Side-chain changes in a minibinder against Acinetobacter 3-hydroxyacyl-ACP dehydratase

Target sequence: MGQFIPMAQCVAQEADKLQFKAKVNKELLAFEGHFPEFAVFPGVAQIAMVQQIISQYFASLGVIQRIEQLRFQNFILPDQEIFIVLEQTEQSMNFKLTNAAQDVVASGRLFFKDEQPKDQQS

Starting binder sequence: PPFLKGYEADIDIEELLETVRQIRQGKRPSLEKRRAVNYFFYGVPEEPEEPPERDVEAFERMFGQ

Computed backbone of the complex, before any changes:
Amino acid sequence: MGQFIPMAQCVAQEADKLQFKAKVNKELLAFEGHFPEFAVFPGVAQIAMVQQIISQYFASLGVIQRIEQLRFQNFILPDQEIFIVLEQTEQSMNFKLTNAAQDVVASGRLFFKDEQPKDQQS
Amino acid sequence: PPFLKGYEADIDIEELLETVRQIRQGKRPSLEKRRAVNYFFYGVPEEPEEPPERDVEAFERMFGQ
């Protein structure tokens, strides 16, 4: 039975900041169709992995409703290890993915159903 | 890669879900909505393509209905 995304392992845990690692094995189903001549771990799989971690470690937040400043800056290739940092703020959660060379792969700010946009009155 | 740098998107998951539903129904949402789907799914600033069914299923399971 194939997996779409890997299970991430928590490697550091602080009050509002958690760090994870995961290896994106070439057998993962997320690689299928991405792309015919160039295998990459697609953006939707990266965000799904982040959501999976949130559901496990921050279950009360629920499902991501909105992402601000979503950036994909480097490809993730088969069998690469990636590192994920989640940092909770008052109104949102920041995420950042990096590779073993410490290059930023993706980043953004996550917002959840019960969180209000900052300063609605202005 | 240099062609990825400098791009970013603001994503509303409910809007993405609706855009994907419209595409699967054979409708053609606006170019801007299709580009948001393309960036979210593929992470590249390319011409919109229809996402693979497996990716749509995973997206809907994780983020919606």

The structures and effects on binding described here were all computed, so they are plausible estimates and not laboratory measurements.

1. Changing Ile11 to Phe, in the binder's strand, was predicted to weaken binding. Both residues made a backbone hydrogen bond with target Ile67, but Ile also packed against Ile67, whereas Phe lay against target Leu70. Binder Tyr39 lost its own contact with Leu70, and binder Ala9 lost a backbone hydrogen bond to target Gln69. The larger ring may have crowded its neighbors where a compact, branched side chain had fitted. The starting design remained the parent sequence.

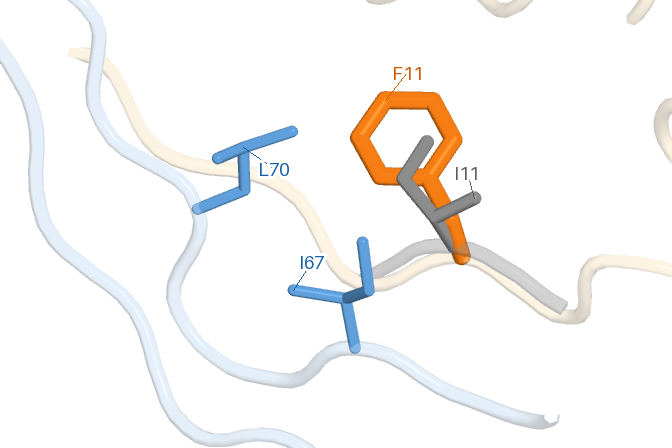
Binder Ile11 to Phe beside target Ile67 and Leu70, with the old side chain in gray, the new one in orange and target residues in blue. Dashes in these pictures mark polar contacts in a single prediction; the text counts only contacts that most of the models share.

2. With Asp10 to Gly, in the same strand, computed binding went down. Asp had formed a hydrogen bond to the backbone of target Gln69, while Gly only grazed target Ile67 and Glu68. The binder's N-terminal loop also shifted, with Phe3 taking over some of the packing of Leu4. Glycine has no side chain to offer and tends to loosen a strand, and either property could have mattered. The change was dropped.

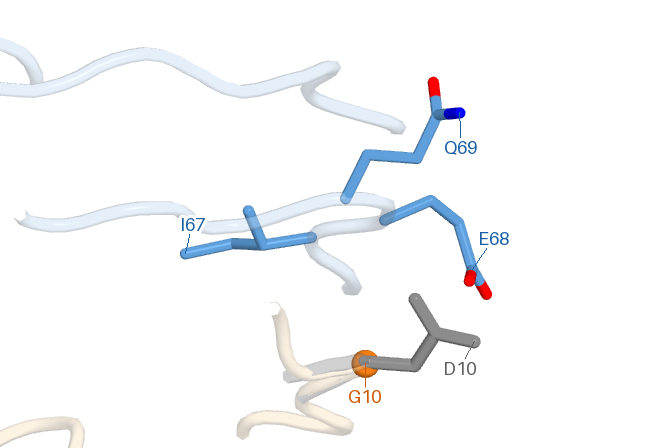
Binder Asp10 to Gly, with target Ile67, Glu68 and Gln69.

3. Asp12 to His, also in the strand, left predicted binding about the same. Asp had made only marginal contact with target Gln65 and Arg66, and His packed against Arg66. The added packing may have been too peripheral to count, or may have been offset by removing a negative charge near an arginine. The parent sequence kept Asp12.

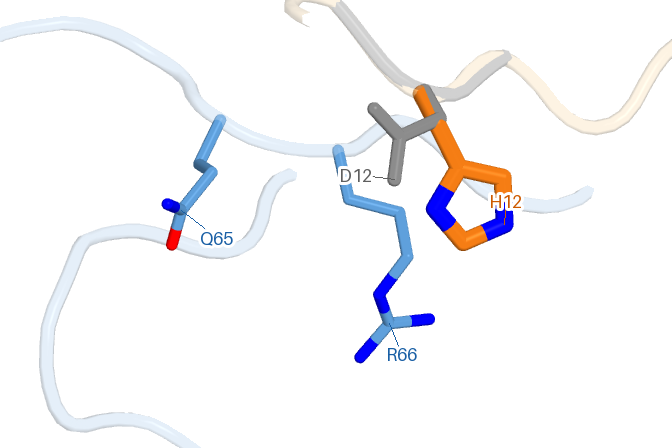
Binder Asp12 to His, with target Gln65 and Arg66.

4. The next variant combined Tyr39 to His, in the binder's second helix, with Gly43 to Ala, in the loop after it, and was predicted to weaken binding greatly. Tyr had packed against target Leu70 and Phe72 and hydrogen-bonded to the Phe72 backbone. His kept the packing but not the bond, while Ala turned the faint contact of binder Gly43 with Phe72 into real packing. Binder Leu4 also came away from target Gln73, Asn74 and Phe75. A smaller, more polar ring plausibly suited the hydrophobic Leu70 and Phe72 less well, but the two changes were not tested apart. Neither was kept.

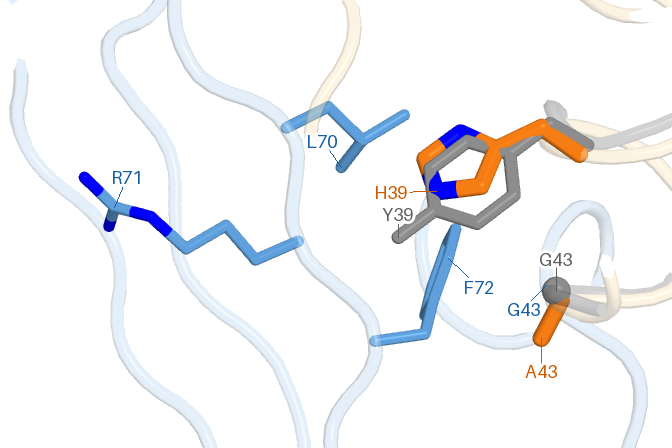
Binder Tyr39 to His and Gly43 to Ala, with target Gly43, Leu70, Arg71 and Phe72.

5. Glu8 to Asp, in the loop before the strand, together with Phe40 to Val, in the second helix, lowered computed binding. Asp preserved both the salt bridge to target Arg71 and the packing on target Gln69 and Arg71. Val retained the backbone hydrogen bond with target Val44 but lost the packing that Phe had made on target Val44 and Ile47. An underfilled hydrophobic patch was therefore the likelier cause, although this variant alone could not establish it. Both changes were discarded.

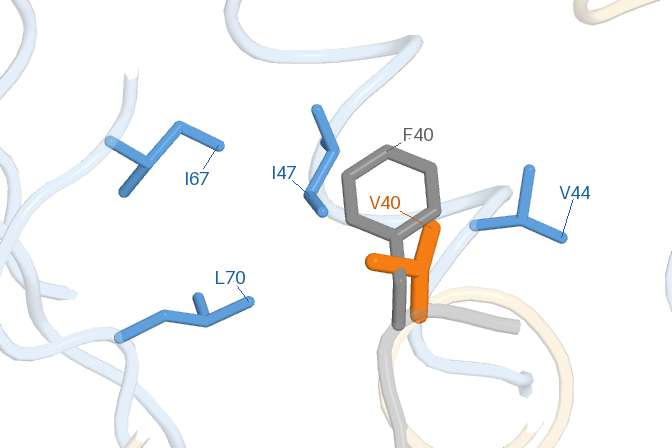
Binder Phe40 to Val, with target Val44, Ile47, Ile67 and Leu70.

6. Met62 to Gln, in the third helix, made little difference to predicted binding. Met had rested on Ala48, Gln51 and Gln52 of a target helix. Gln still packed on Ala48 and Gln51, and gave up Gln52 while gaining a hydrogen bond to the Ala48 backbone. This partly polar surface seemed to accept either a hydrophobic or a polar side chain of similar length. Met62 stayed.

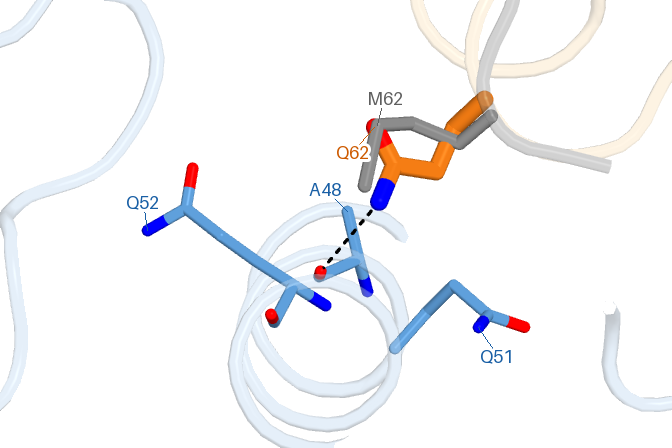
Binder Met62 to Gln, with target Ala48, Gln51 and Gln52.

7. Pro52 to Glu, in the loop leading to the third helix, was predicted to strengthen binding. Pro had packed against target His34, whereas Glu only brushed target Gly33 and His34, so the local contacts did not explain the gain. Elsewhere, binder Phe40 reached target Ile67 and binder Tyr42 reached target Pro42. Removing a rigid proline may have let the binder settle differently. This variant became the parent sequence.

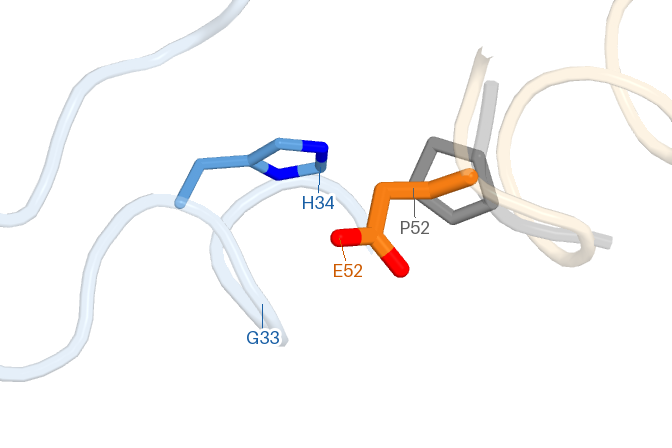
Binder Pro52 to Glu, with target Gly33 and His34.

8. After Tyr42 to Asn, in the second helix, computed binding was essentially unchanged. Tyr had packed on target His34 and Pro42, and the smaller Asn touched target Phe35 instead. Small gains appeared elsewhere, including binder Ile11 against target Ile67. An aromatic ring did not appear to be required beside these target loops. The change was not carried forward.

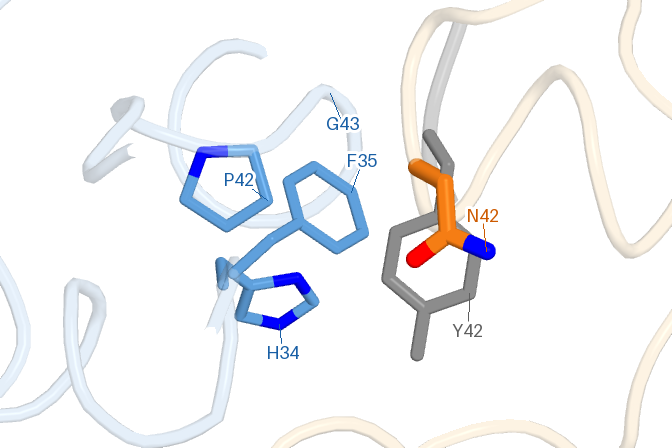
Binder Tyr42 to Asn, with target His34, Phe35, Pro42 and Gly43.

9. Ala9 to Arg, in the strand, and Arg54 to Ala, in the third helix, together left predicted binding roughly level. Arg9 kept the backbone hydrogen bond with target Leu70 but not the one with target Gln69. Ala54 gave up a salt bridge to target Glu32 and packing on target Phe4, Leu29 and Glu32, retaining only a slight contact with Phe4. Those interactions may have been worth little, as is common for exposed salt bridges, or gains elsewhere may have masked their loss. The parent sequence stood.

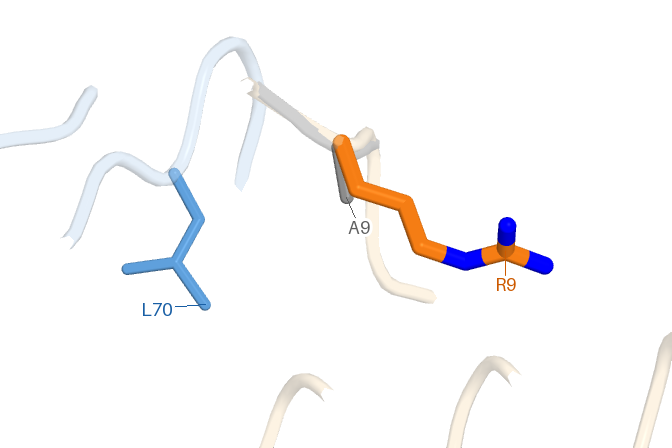
Binder Ala9 to Arg, with target Leu70.

10. Pairing Glu8 to Leu, in the N-terminal loop, with Phe40 to Trp, in the second helix, sent computed binding sharply down. The variant could not be placed reliably on the target, so its contacts were unknown. In the parent sequence, Glu8 had formed the salt bridge with target Arg71, and Phe40 had nestled against target Val44, Ile47 and Ile67. Trp may have been too bulky for that site, though a cost from Leu8 could not be excluded. Neither change was retained.

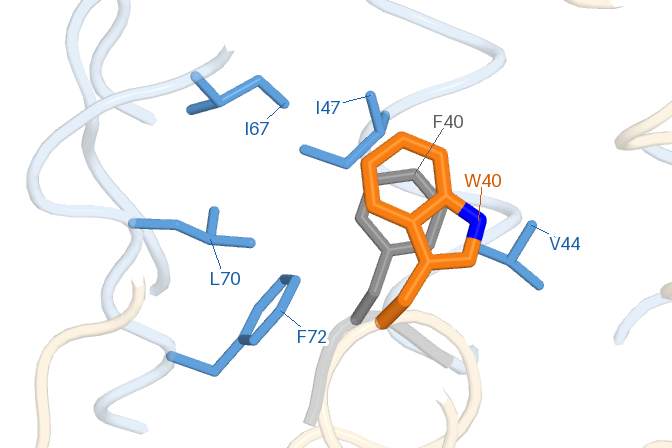
Binder Phe40 to Trp, with target Val44, Ile47, Ile67, Leu70 and Phe72.

11. Glu8 to Ala, on its own, had no clear effect on predicted binding. Ala still packed on target Gln69 and Arg71 but could not form the salt bridge. That charge pair thus appeared dispensable, which made Trp40 the stronger suspect in the previous variant. The parent sequence kept Glu8.

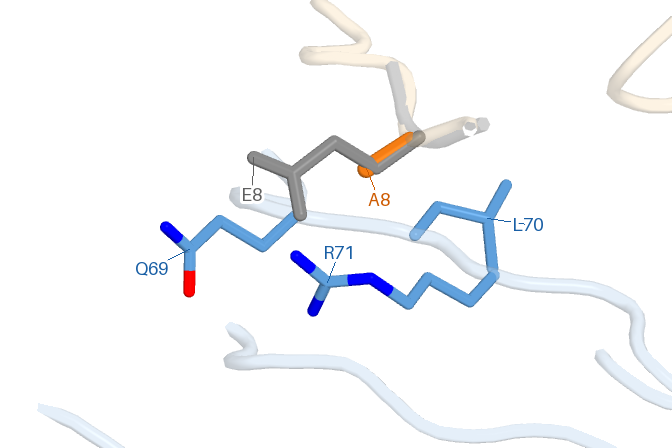
Binder Glu8 to Ala, with target Gln69, Leu70 and Arg71.

12. Computed binding went up with Ala58 to Phe, in the third helix. Ala had reached only target Phe4, whereas the ring packed on target Phe4, Ile5 and Ala48, bridging the target's N-terminal loop and a helix. Binder Asp55, Met62 and Phe63 each lost some packing, but covering this hydrophobic surface apparently outweighed those losses. Phe58 joined Glu52 in the parent sequence.

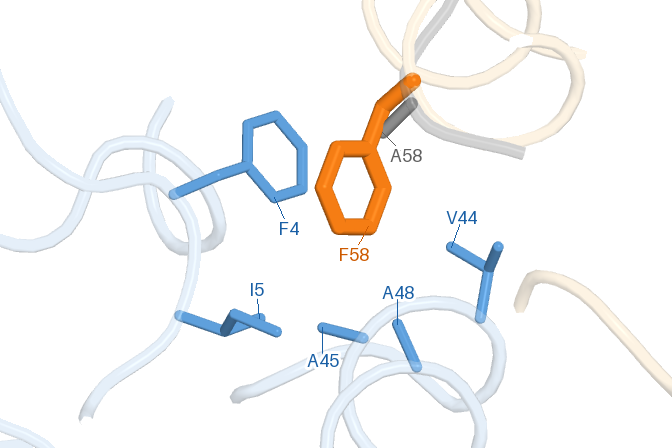
Binder Ala58 to Phe, with target Phe4, Ile5, Val44, Ala45 and Ala48.

13. Glu8 to Asp, in the loop, with Asp10 to Asn, in the strand, was predicted to bind about as well as the parent sequence. Asp8 maintained the salt bridge to target Arg71, and Asn10 maintained the hydrogen bond to the target Gln69 backbone. Position 10 therefore seemed to need a hydrogen-bonding side chain more than a charge. The tolerance of Asp8 also pointed to Val40 as the trouble in variant 5. Neither change was adopted.

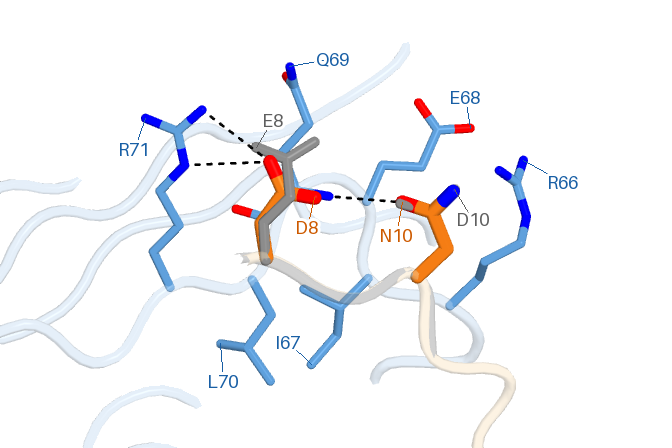
Binder Glu8 to Asp and Asp10 to Asn, with target residues Arg66 through Arg71.

14. Glu15 to Asp, in the first helix, combined with Gly43 to Met, in the loop after the second, was predicted to strengthen binding. Neither residue at position 15 had a lasting contact with the target. Binder Gly43 had only skimmed target Phe72, but Met packed on target Pro42, Gly43, Phe72 and Phe75. Its long, flexible side chain probably filled a hydrophobic space between target loop and strand residues, although it was never tested without Asp15. Room for Met also suggested that simple crowding by Ala43 had not caused the drop in variant 4. Both changes entered the parent sequence.

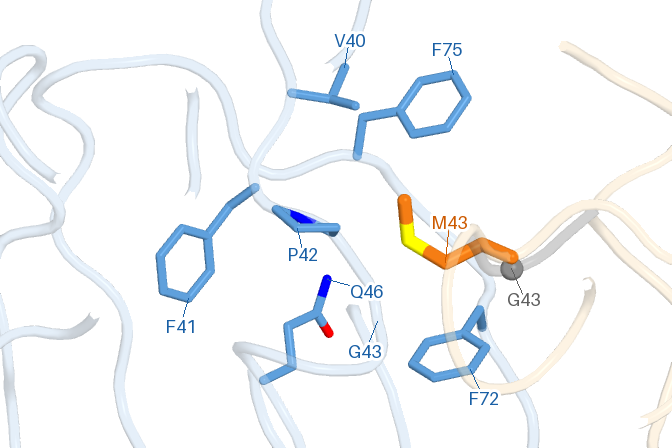
Binder Gly43 to Met, with target Val40, Phe41, Pro42, Gly43, Gln46, Phe72 and Phe75.

15. Phe3 to Leu and Glu8 to Thr, both in the N-terminal loop, left computed binding much as it was. Neither Phe3 nor Leu3 engaged the target consistently. Thr8 packed on target Gln69 and Arg71 without a salt bridge, as Ala had. Binder Tyr39 lost its hydrogen bond to the target Phe72 backbone at no evident cost, so that bond alone was unlikely to explain variant 4. The parent sequence was unchanged.

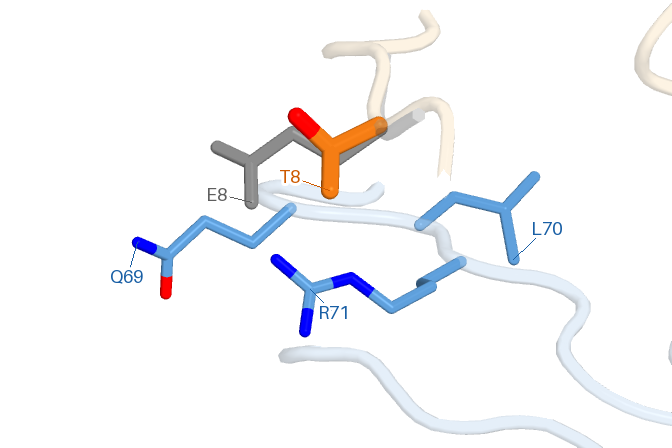
Binder Glu8 to Thr, with target Gln69, Leu70 and Arg71.

16. Ala9 to Met, in the strand, was about neutral for predicted binding. Like Arg before it, Met kept the backbone hydrogen bond with target Leu70, lost the one with target Gln69 and added no packing. This position seemed to act through its main chain, leaving a longer side chain little to do. Ala9 remained.

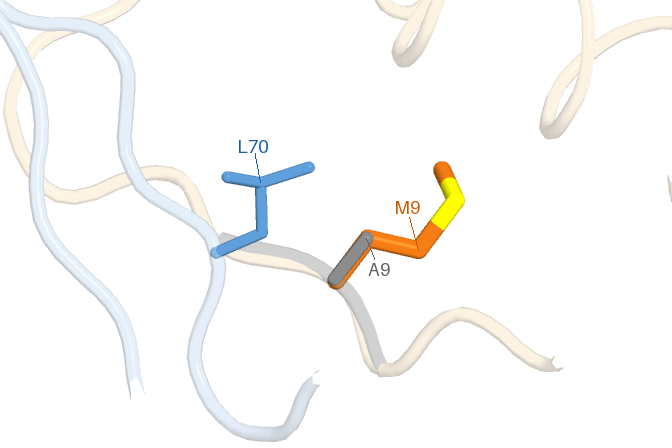
Binder Ala9 to Met, with target Leu70.

17. With Phe3 to Leu alone, computed binding held about steady. Neither side chain at this loop position stayed in contact with the target, which presumably explained the indifference. The result also implied that Leu3 had not hidden an effect of Thr8 in variant 15. The change was not kept.

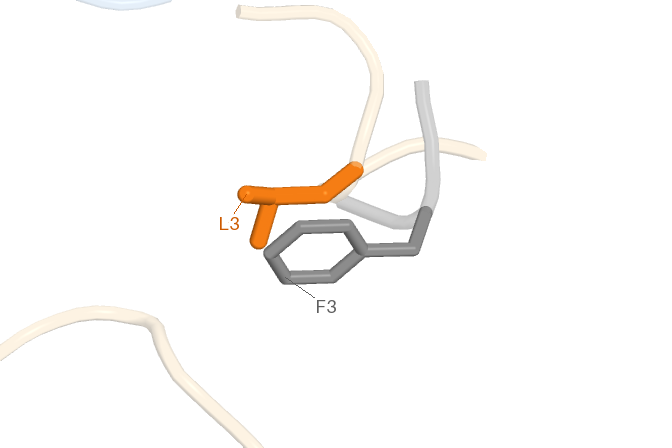
Binder Phe3 to Leu, with no target residue near enough to be drawn.

The best design was variant 14, carrying Glu15 to Asp, Gly43 to Met, Pro52 to Glu and Ala58 to Phe. It was predicted to bind far more strongly than the starting design, and its interface was modelled with confidence.

Final binder sequence: PPFLKGYEADIDIEDLLETVRQIRQGKRPSLEKRRAVNYFFYMVPEEPEEPEERDVEFFERMFGQ

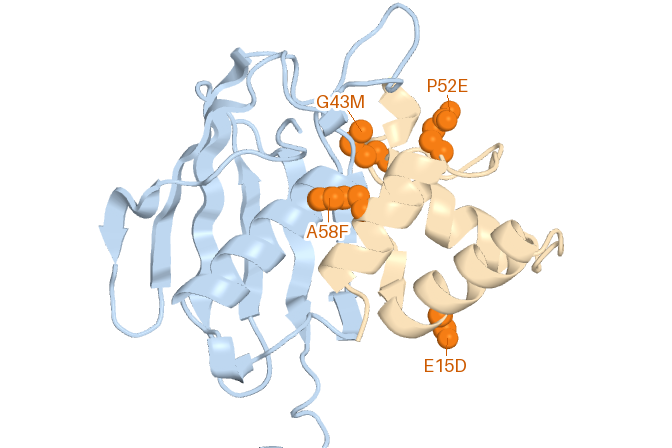
The whole final complex, with the target in pale blue, the binder in pale orange and the side chains that differ from the start as orange spheres.

The predictions favored a binder that combined backbone pairing with well-fitted hydrophobic packing. Binder Ala9, Ile11 and Ile13 made backbone hydrogen bonds along the target from Gln65 to Leu70, while binder Phe40 and Phe41 bonded to the start of the target helix at Gly43 and Val44. Along the strand, the preference was for a compact hydrophobic residue at position 11 and a hydrogen-bonding Asp or Asn at position 10. Phe was favored at position 58, against target Phe4, Ile5 and Ala48. Paired changes suggested Tyr at position 39, Phe at 40 and a long, flexible Met at 43, covering target Val44, Ile47, Leu70, Phe72 and Phe75. Binder Leu4, Phe59 and Phe63 also packed on the target but were never varied.

Glu was favored over Pro at binder position 52, for reasons that remained unclear. Positions 3, 8, 9, 12, 42, 54 and 62 tolerated changes, and neither salt bridge appeared essential. The predictions argued against Gly at position 10, Phe at 11 and the pairing of His39 with Ala43, and probably against a side chain much smaller or larger than Phe at position 40.